# Mutating a nanobody against YbeY

The target was YbeY, an endoribonuclease from Bacillota. Its binding site spanned a helix, several strands and an acidic loop.

Target sequence: MEIMISYSDQKYCNEETEQLILKVLKKGAELQKLPEDAELGVLICGAERIHELNRDYRGIDAPTDVLSFALNEGEDYIPEEEKALGDIILNIDRAKEQAHMYGHSEEREMAYLSVHGFLHILGYDHYEAEEKKEMRKAEEDILGACGLQRVVTEGKIERKENETGEING

Starting nanobody (VHH): QVQLVESGGGLVQAGGSLRLSCAASGSTSSLYRMGWYRQAPGKERELVAAIRMILEKPYYADSVKGRFTISRDNAKNTVYLQMNSLKPEDTAVYYCAADDLLDKKTYWGQGTQVTVSS

Folding the sequences together gives this model.
Amino acid sequence: MEIMISYSDQKYCNEETEQLILKVLKKGAELQKLPEDAELGVLICGAERIHELNRDYRGIDAPTDVLSFALNEGEDYIPEEEKALGDIILNIDRAKEQAHMYGHSEEREMAYLSVHGFLHILGYDHYEAEEKKEMRKAEEDILGACGLQRVVTEGKIERKENETGEING
Amino acid sequence: QVQLVESGGGLVQAGGSLRLSCAASGSTSSLYRMGWYRQAPGKERELVAAIRMILEKPYYADSVKGRFTISRDNAKNTVYLQMNSLKPEDTAVYYCAADDLLDKKTYWGQGTQVTVSS
Repeated sequence: MEIMISYSDQKYCNEETEQLILKVLKKGAELQKLPEDAELGVLICGAERIHELNRDYRGIDAPTDVLSFALNEGEDYIPEEEKALGDIILNIDRAKEQAHMYGHSEEREMAYLSVHGFLHILGYDHYEAEEKKEMRKAEEDILGACGLQRVVTEGKIERKENETGEING
Repeated sequence: QVQLVESGGGLVQAGGSLRLSCAASGSTSSLYRMGWYRQAPGKERELVAAIRMILEKPYYADSVKGRFTISRDNAKNTVYLQMNSLKPEDTAVYYCAADDLLDKKTYWGQGTQVTVSS
């Protein structure tokens, strides 16, 4: 899988963060058995940029912790246009705040949000109990394979469900 | 509603250059991807180049890599295709397209003819 990481501002550039996100998303692609030529975009940003995107693309006038946009959904899918699966938008400042609030490492929280957005692009969902269980298992498998095992409180906060970019879907 | 207006097509000698422009107007705030398709007589429409609006990542078909460059002007919702080292095989009608994430539809321009003579 080819992964492109971009930043809304140079101040967010961080090699350790890049390597972490690359590691967990490449492992996720391997475990999900995606084609080697699949492509994924990641934008690392703050609250201001993700607020604009949430408003413009989701109709929600609020910041969030992560957004995901699947490119392989919709009525006019063109399968040979490019191998891009979609884009993940990570609010890095919010991830760090959530890590502090929940007692997680920043690495664990950033990895979780990245994997969560990734699985939504693949069509995982958590509105039904069975789908929720499947998604959480997939998250745990990916994070566990990267040495970033789930912590006790990681999935219990309603804000994560509202901040996944799937509020209407 | 999104309207797309192409310009810049024409006749050019092999090895020459052209620059296509596509200006988007209307409800453009949720446009996710813009790009260029082409269709030669008797062939299917094919993707030439595209750019994602959020990450600004360009994509190119293998047949145009290294010769064509896609770019955008964010302030004008305009996408450009710089076509260098043109070959007779590049002769086609070039269509601008834009994908909107809110209504999940693809909008198309009217097309502009590019003709590359030997």

Residues are numbered sequentially along each chain, not by an antibody scheme. All structures and outcomes were computed rather than measured.

## 1. L31M+I54E

Binder L31, in CDR1, hydrogen-bonded through its backbone to target Y57, while binder I54, in CDR2, lay against target L53, Y57 and F69. The L31M+I54E variant's predicted binding was on par with that of the starting design, which was kept. M31 lost the hydrogen bond. E54 left target F69 but formed a salt bridge with target R49 and a hydrogen bond to Y57, perhaps offsetting the losses.

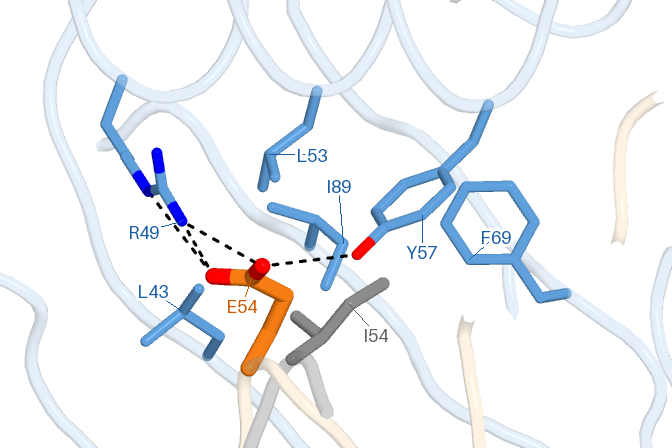
I54E, with the old side chain gray, the new one orange, and target residues including R49, L53, Y57 and F69 blue. These views use one predicted model apiece and draw its polar contacts as dashes; some don't hold up in repeat predictions, and the text doesn't count them.

## 2. L31I+R52T

Binder L31 bonded to target Y57, and R52, in CDR2, touched target L71 and formed a salt bridge with D87. Introducing L31I+R52T left predicted affinity essentially unchanged, and neither mutation was kept. I31 preserved the backbone bond. T52 lost the bridge but still touched target L71, and new loop contacts from binder L47 and Y59 may have compensated.

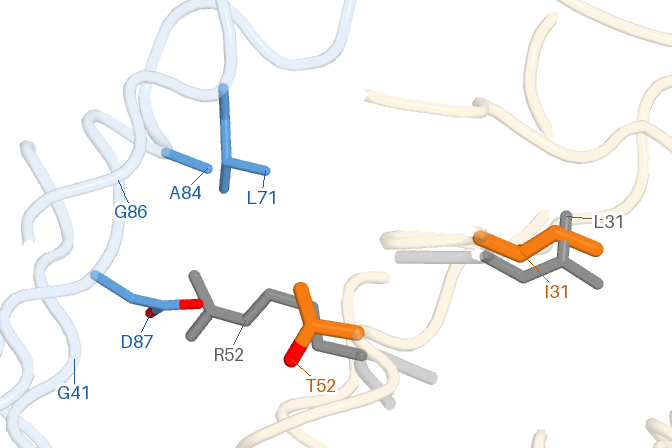
R52T and L31I, with target L71 and D87.

## 3. Y59K

Binder Y59, in CDR2, only grazed target E80 and E81. Modelled binding by the Y59K variant resembled that of the starting design, which stayed in place. K59 paired with target E39, but binder R33 lost its bridge to target E81, suggesting an even trade.

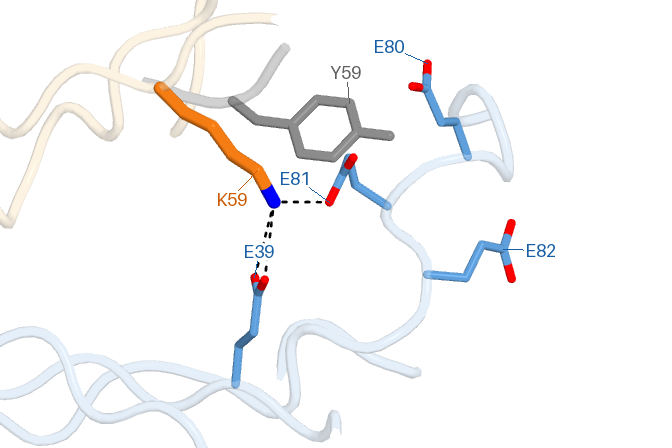
Y59K beside target E39, E80, E81 and E82.

## 4. T106Y

Binder T106, in CDR3, touched target D76 and bonded to it through its own backbone. Relative to the starting design, T106Y did not appreciably alter the computed association and was set aside. Y106 lay against target Y77 instead, possibly making up for contacts lost with target I78 and E81.

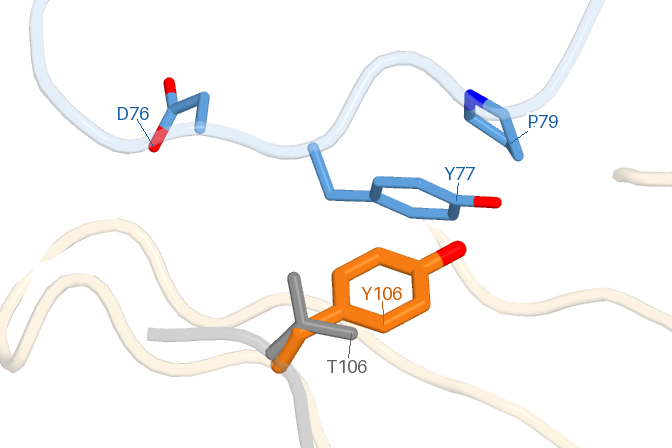
T106Y near target D76, Y77 and P79.

## 5. L101R

Binder L101, in CDR3, rested against target Y57 and F69. L101R was a predicted winner for binding and became the best design so far. Arginine kept both contacts, hydrogen-bonded to the backbone of target A70 and G169, and bridged to target D76. Its long stem probably stood in for leucine while its tip added polar bonds.

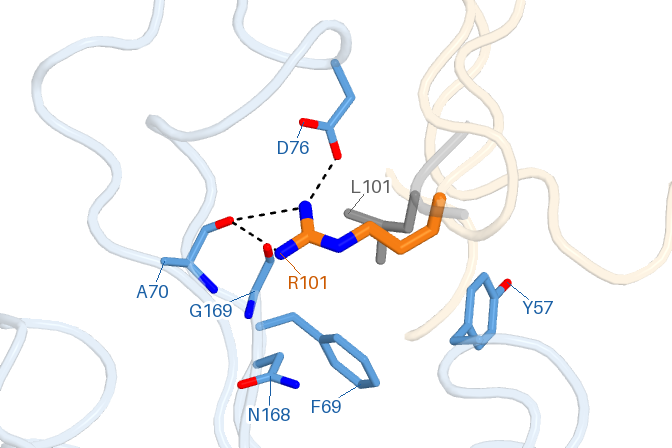
L101R among target Y57, F69, A70, D76 and G169.

## 6. S30G+R101L

Binder S30, in CDR1, brushed target D56 and Y57, while R101 bonded to target A70, D76 and G169. The prediction was that binding would be compromised if S30G+R101L were made, so R101 stayed. G30 made little contact, and L101 touched only target Y57 and F69. Losing arginine's polar bonds was the likely cost, consistent with design 5.

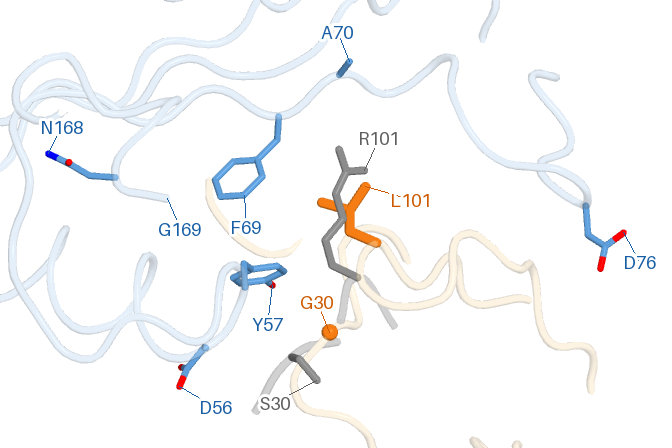
R101L and S30G, with target D56, Y57, F69 and D76.

## 7. R101L+K104G

Binder R101 held the same polar network, whereas its CDR3 neighbour K104 scarcely reached target E75. For R101L+K104G, computed binding was weaker than that of the best design so far. L101 again offered only packing, and G104 skimmed target D76. The missing arginine bonds probably mattered, though an effect of K104G could not be excluded.

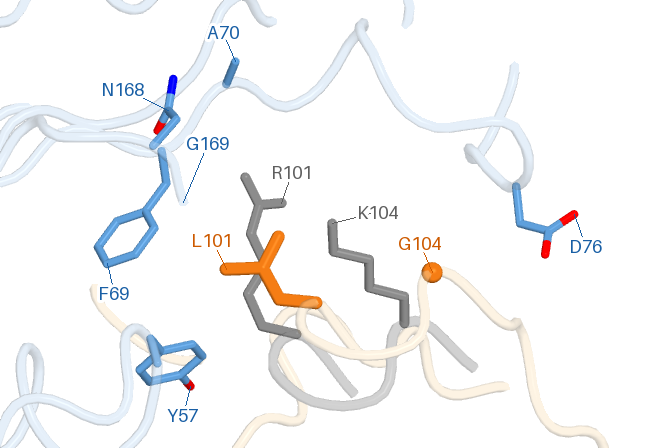
R101L and K104G, with target Y57, F69, A70 and D76.

## 8. S30R+R101H

Binder S30 sat at the interface's edge, and R101 combined its polar bonds with packing against target Y57 and F69. Introducing S30R+R101H decreased predicted affinity. R30 leaned on target Y57, while H101 touched target Y57, F69 and I167 without hydrogen bonds or salt bridges. Extra packing apparently did not replace those bonds.

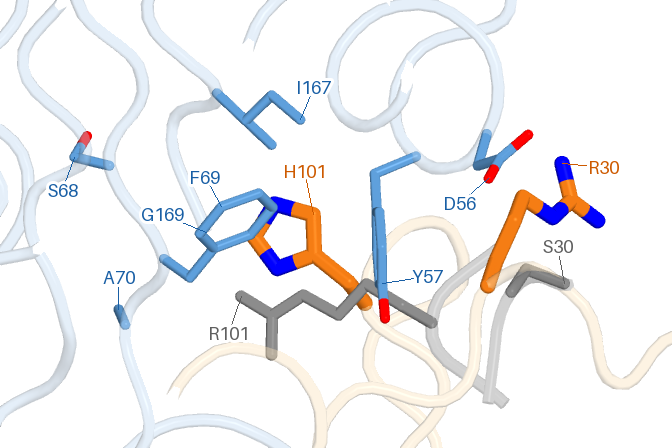
R101H and S30R, with target D56, Y57, F69 and I167.

## 9. S30R+R33G

Binder S30 made only glancing contacts, but R33, also in CDR1, bonded to the backbone of target D76, touched I78 and bridged to E81. Predicted binding by S30R+R33G trailed far behind that of the best design so far. R30 met target D56, while G33 had no lasting contact. Releasing the acidic loop was a plausible cause, although neither mutation was tested alone.

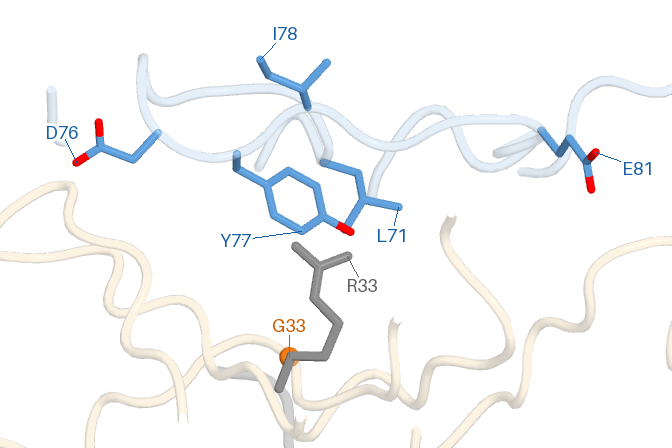
R33G beside target D76, I78 and E81.

## 10. S29R+R52S

Binder S29, in CDR1, grazed target D56 and Y57, while R52 engaged target L71 and D87. Relative to the best design so far, S29R+R52S weakened the modelled association. R29 touched target D56 but approached the like-charged target R55. S52 lost the salt bridge and, unlike the earlier threonine, the packing against target L71. Either repulsion or lost contact could have been responsible.

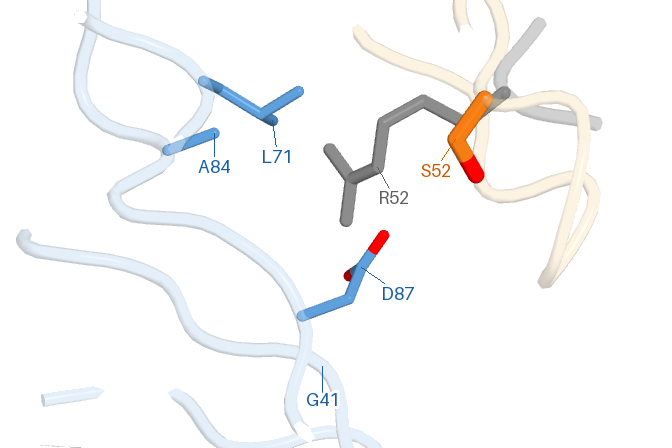
R52S near target G41, L71, A84 and D87.

## 11. K57M+R101S

Binder K57, in CDR2, touched target M4 and bridged to E39, while R101 bonded to target A70, D76 and G169. K57M+R101S came out as a winner for predicted binding, and both mutations were carried forward. M57 lay against target M4 and E39, and S101 hydrogen-bonded to the backbone of target Y57. Binder R33 and R52 gained bridges to target E82 and E39, respectively. Neither mutation could be credited alone, but position 101 may have needed a bond to the target's backbone more than a charge.

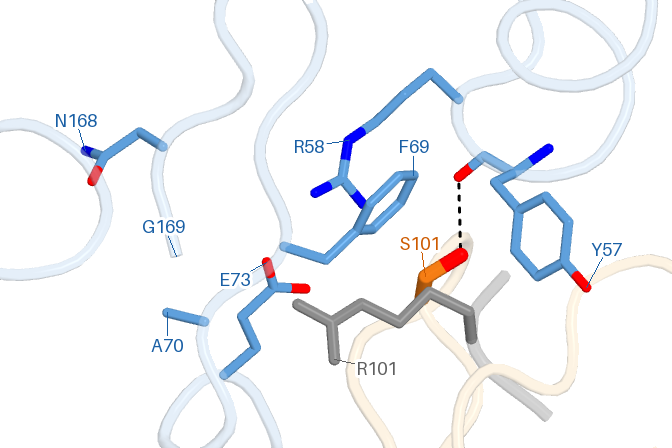
R101S among target Y57, R58, F69 and A70.

## 12. R52G

Binder R52 now touched target L71 and bridged to target E39, E82 and D87. If R52G were made, the prediction ran, binding would be severely compromised. G52 made no stable contact. With no side chain, it presumably left both the acidic cluster and target L71 without a partner, whereas threonine had at least covered the leucine.

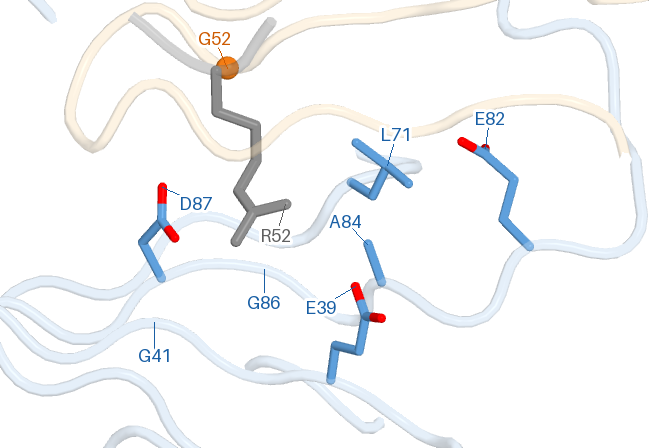
R52G amid target E39, L71, E82 and D87.

## 13. L55F+Y59R

Binder L55, in CDR2, sat on target strand residues G41, V42, L43 and D87, and Y59 touched target E82. The L55F+Y59R variant's expected binding was far weaker than that of the best design so far. F55 additionally reached target S6 and I89, but R59 hardly engaged the loop, and binder R52 and M57 lost hold of target E39. The bulkier ring may have displaced CDR2, or the tyrosine's packing may have been missed.

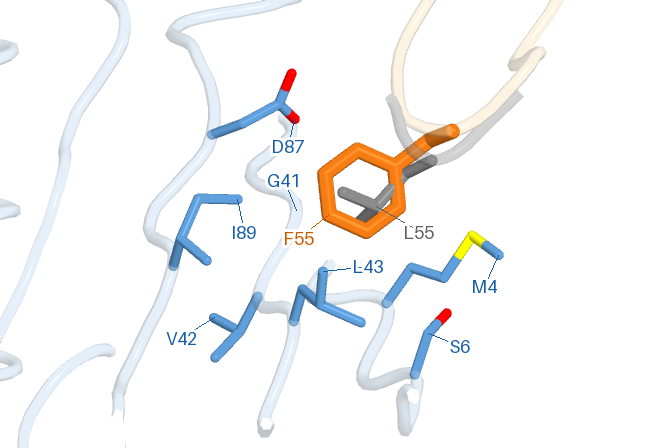
L55F beside target S6, G41, V42, L43 and I89.

## 14. L31W+Y59W

Binder L31 bonded through its backbone to target Y57, and Y59 rested on target E82. Introducing L31W+Y59W left computed affinity about the same, so neither was kept. W31 lost that bond, while W59 covered target E81 and E82. New hydrogen bonds from binder S30 and K104 perhaps helped even the balance.

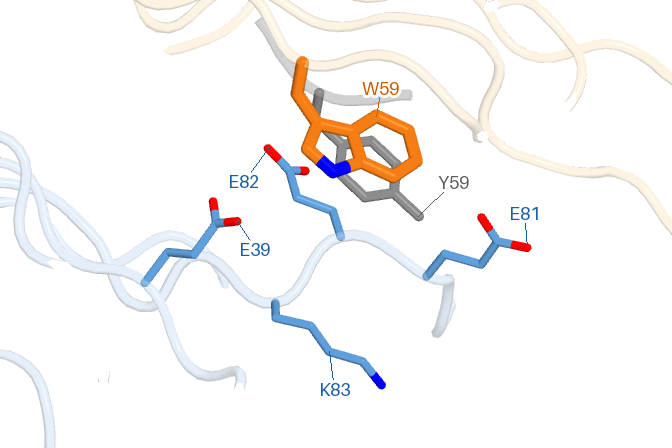
Y59W near target E39, E81, E82 and K83.

## 15. L102Y

Binder L102, in CDR3, nestled against target helix residues Y57 and R58. Modelled binding by L102Y trailed that of the best design so far. Y102 retained only target R58, and binder R52 and M57 lost contact with target E39. The flat ring probably fitted this surface less well than branched leucine.

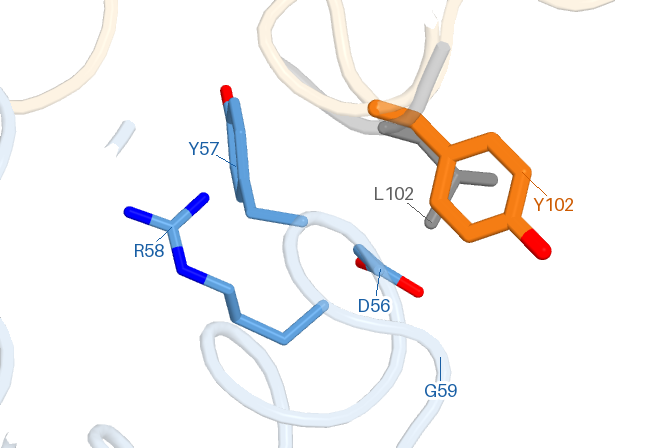
L102Y beside target D56, Y57, R58 and G59.

## 16. M57L+D99L

Binder M57 touched target M4 and E39, while D99, in CDR3, had no consistent partner. Relative to the best design so far, M57L+D99L strengthened the predicted association, and both were kept. L57 retained target M4, and L99 met target G74. Binder R33 gained a salt bridge to target D76, and framework Y37 hydrogen-bonded to the same residue. Removing a negative charge may have let the acidic loop settle closer, though the mutations were not separated.

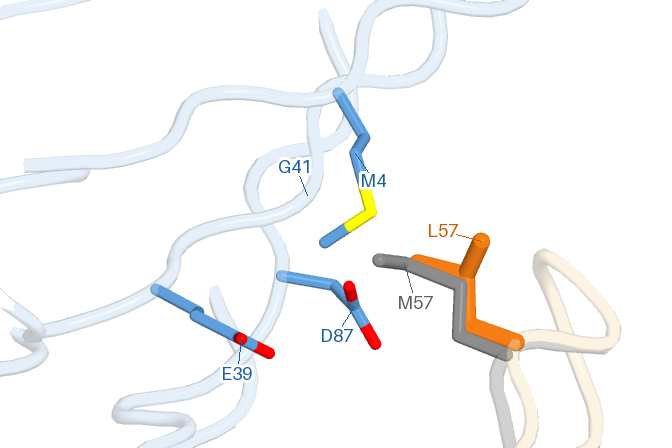
M57L near target M4, E39, G41 and D87.

## 17. S30I+T106G

Binder S30 skimmed target D56 and Y57, while T106 touched and hydrogen-bonded to target D76. S30I+T106G was roughly neutral for predicted binding and was not adopted. I30 packed against target D56 and Y57, adding a backbone-to-backbone bond with D56. G106 largely let go of target D76, so gains at the helix may have balanced losses at the loop.

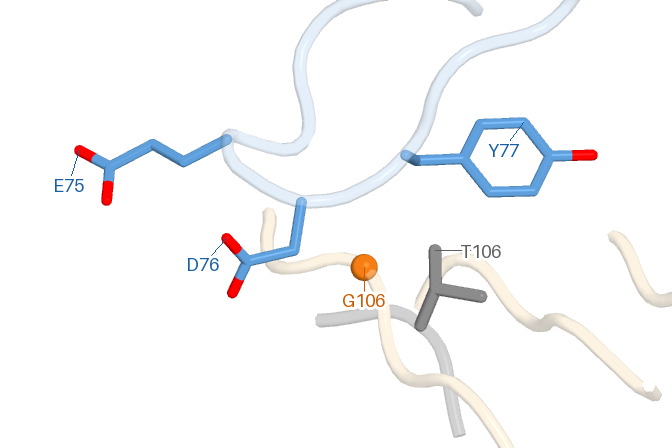
T106G beside target E75, D76 and Y77.

## The final design and what YbeY wants

Design 16 was the overall best. It differed from the start by K57L+D99L+L101S, with far better predicted binding and a confidently modelled interface.

Final sequence: QVQLVESGGGLVQAGGSLRLSCAASGSTSSLYRMGWYRQAPGKERELVAAIRMILELPYYADSVKGRFTISRDNAKNTVYLQMNSLKPEDTAVYYCAALDSLDKKTYWGQGTQVTVSS

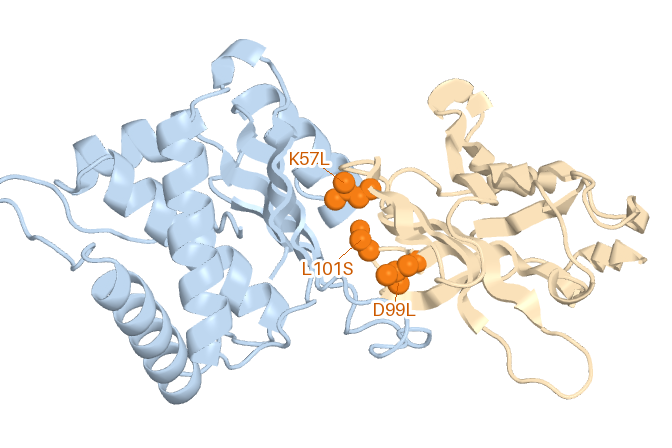
The final complex, with the target pale blue, the binder pale orange, and side chains that differ from the start as orange spheres.

The predictions favored a hydrophobic centre, with binder Y32 and I54 against target Y57 and F69, and leucines at binder positions 55 and 57 on the strands and 102 on the helix. They also favored arginines at binder positions 33 and 52, facing the target's acidic loop and D87, with the clearest evidence for R52. Binder position 101 did best with a side chain that hydrogen-bonded to the target's backbone. An uncharged residue at binder position 99 appeared to suit the acidic loop, where binder Y37 and T106 held target D76.

The predictions argued against glycine at binder position 52 and tyrosine at 102. Less certainly, because they were tried only in pairs, R33G, S29R+R52S and L55F+Y59R also looked worth avoiding.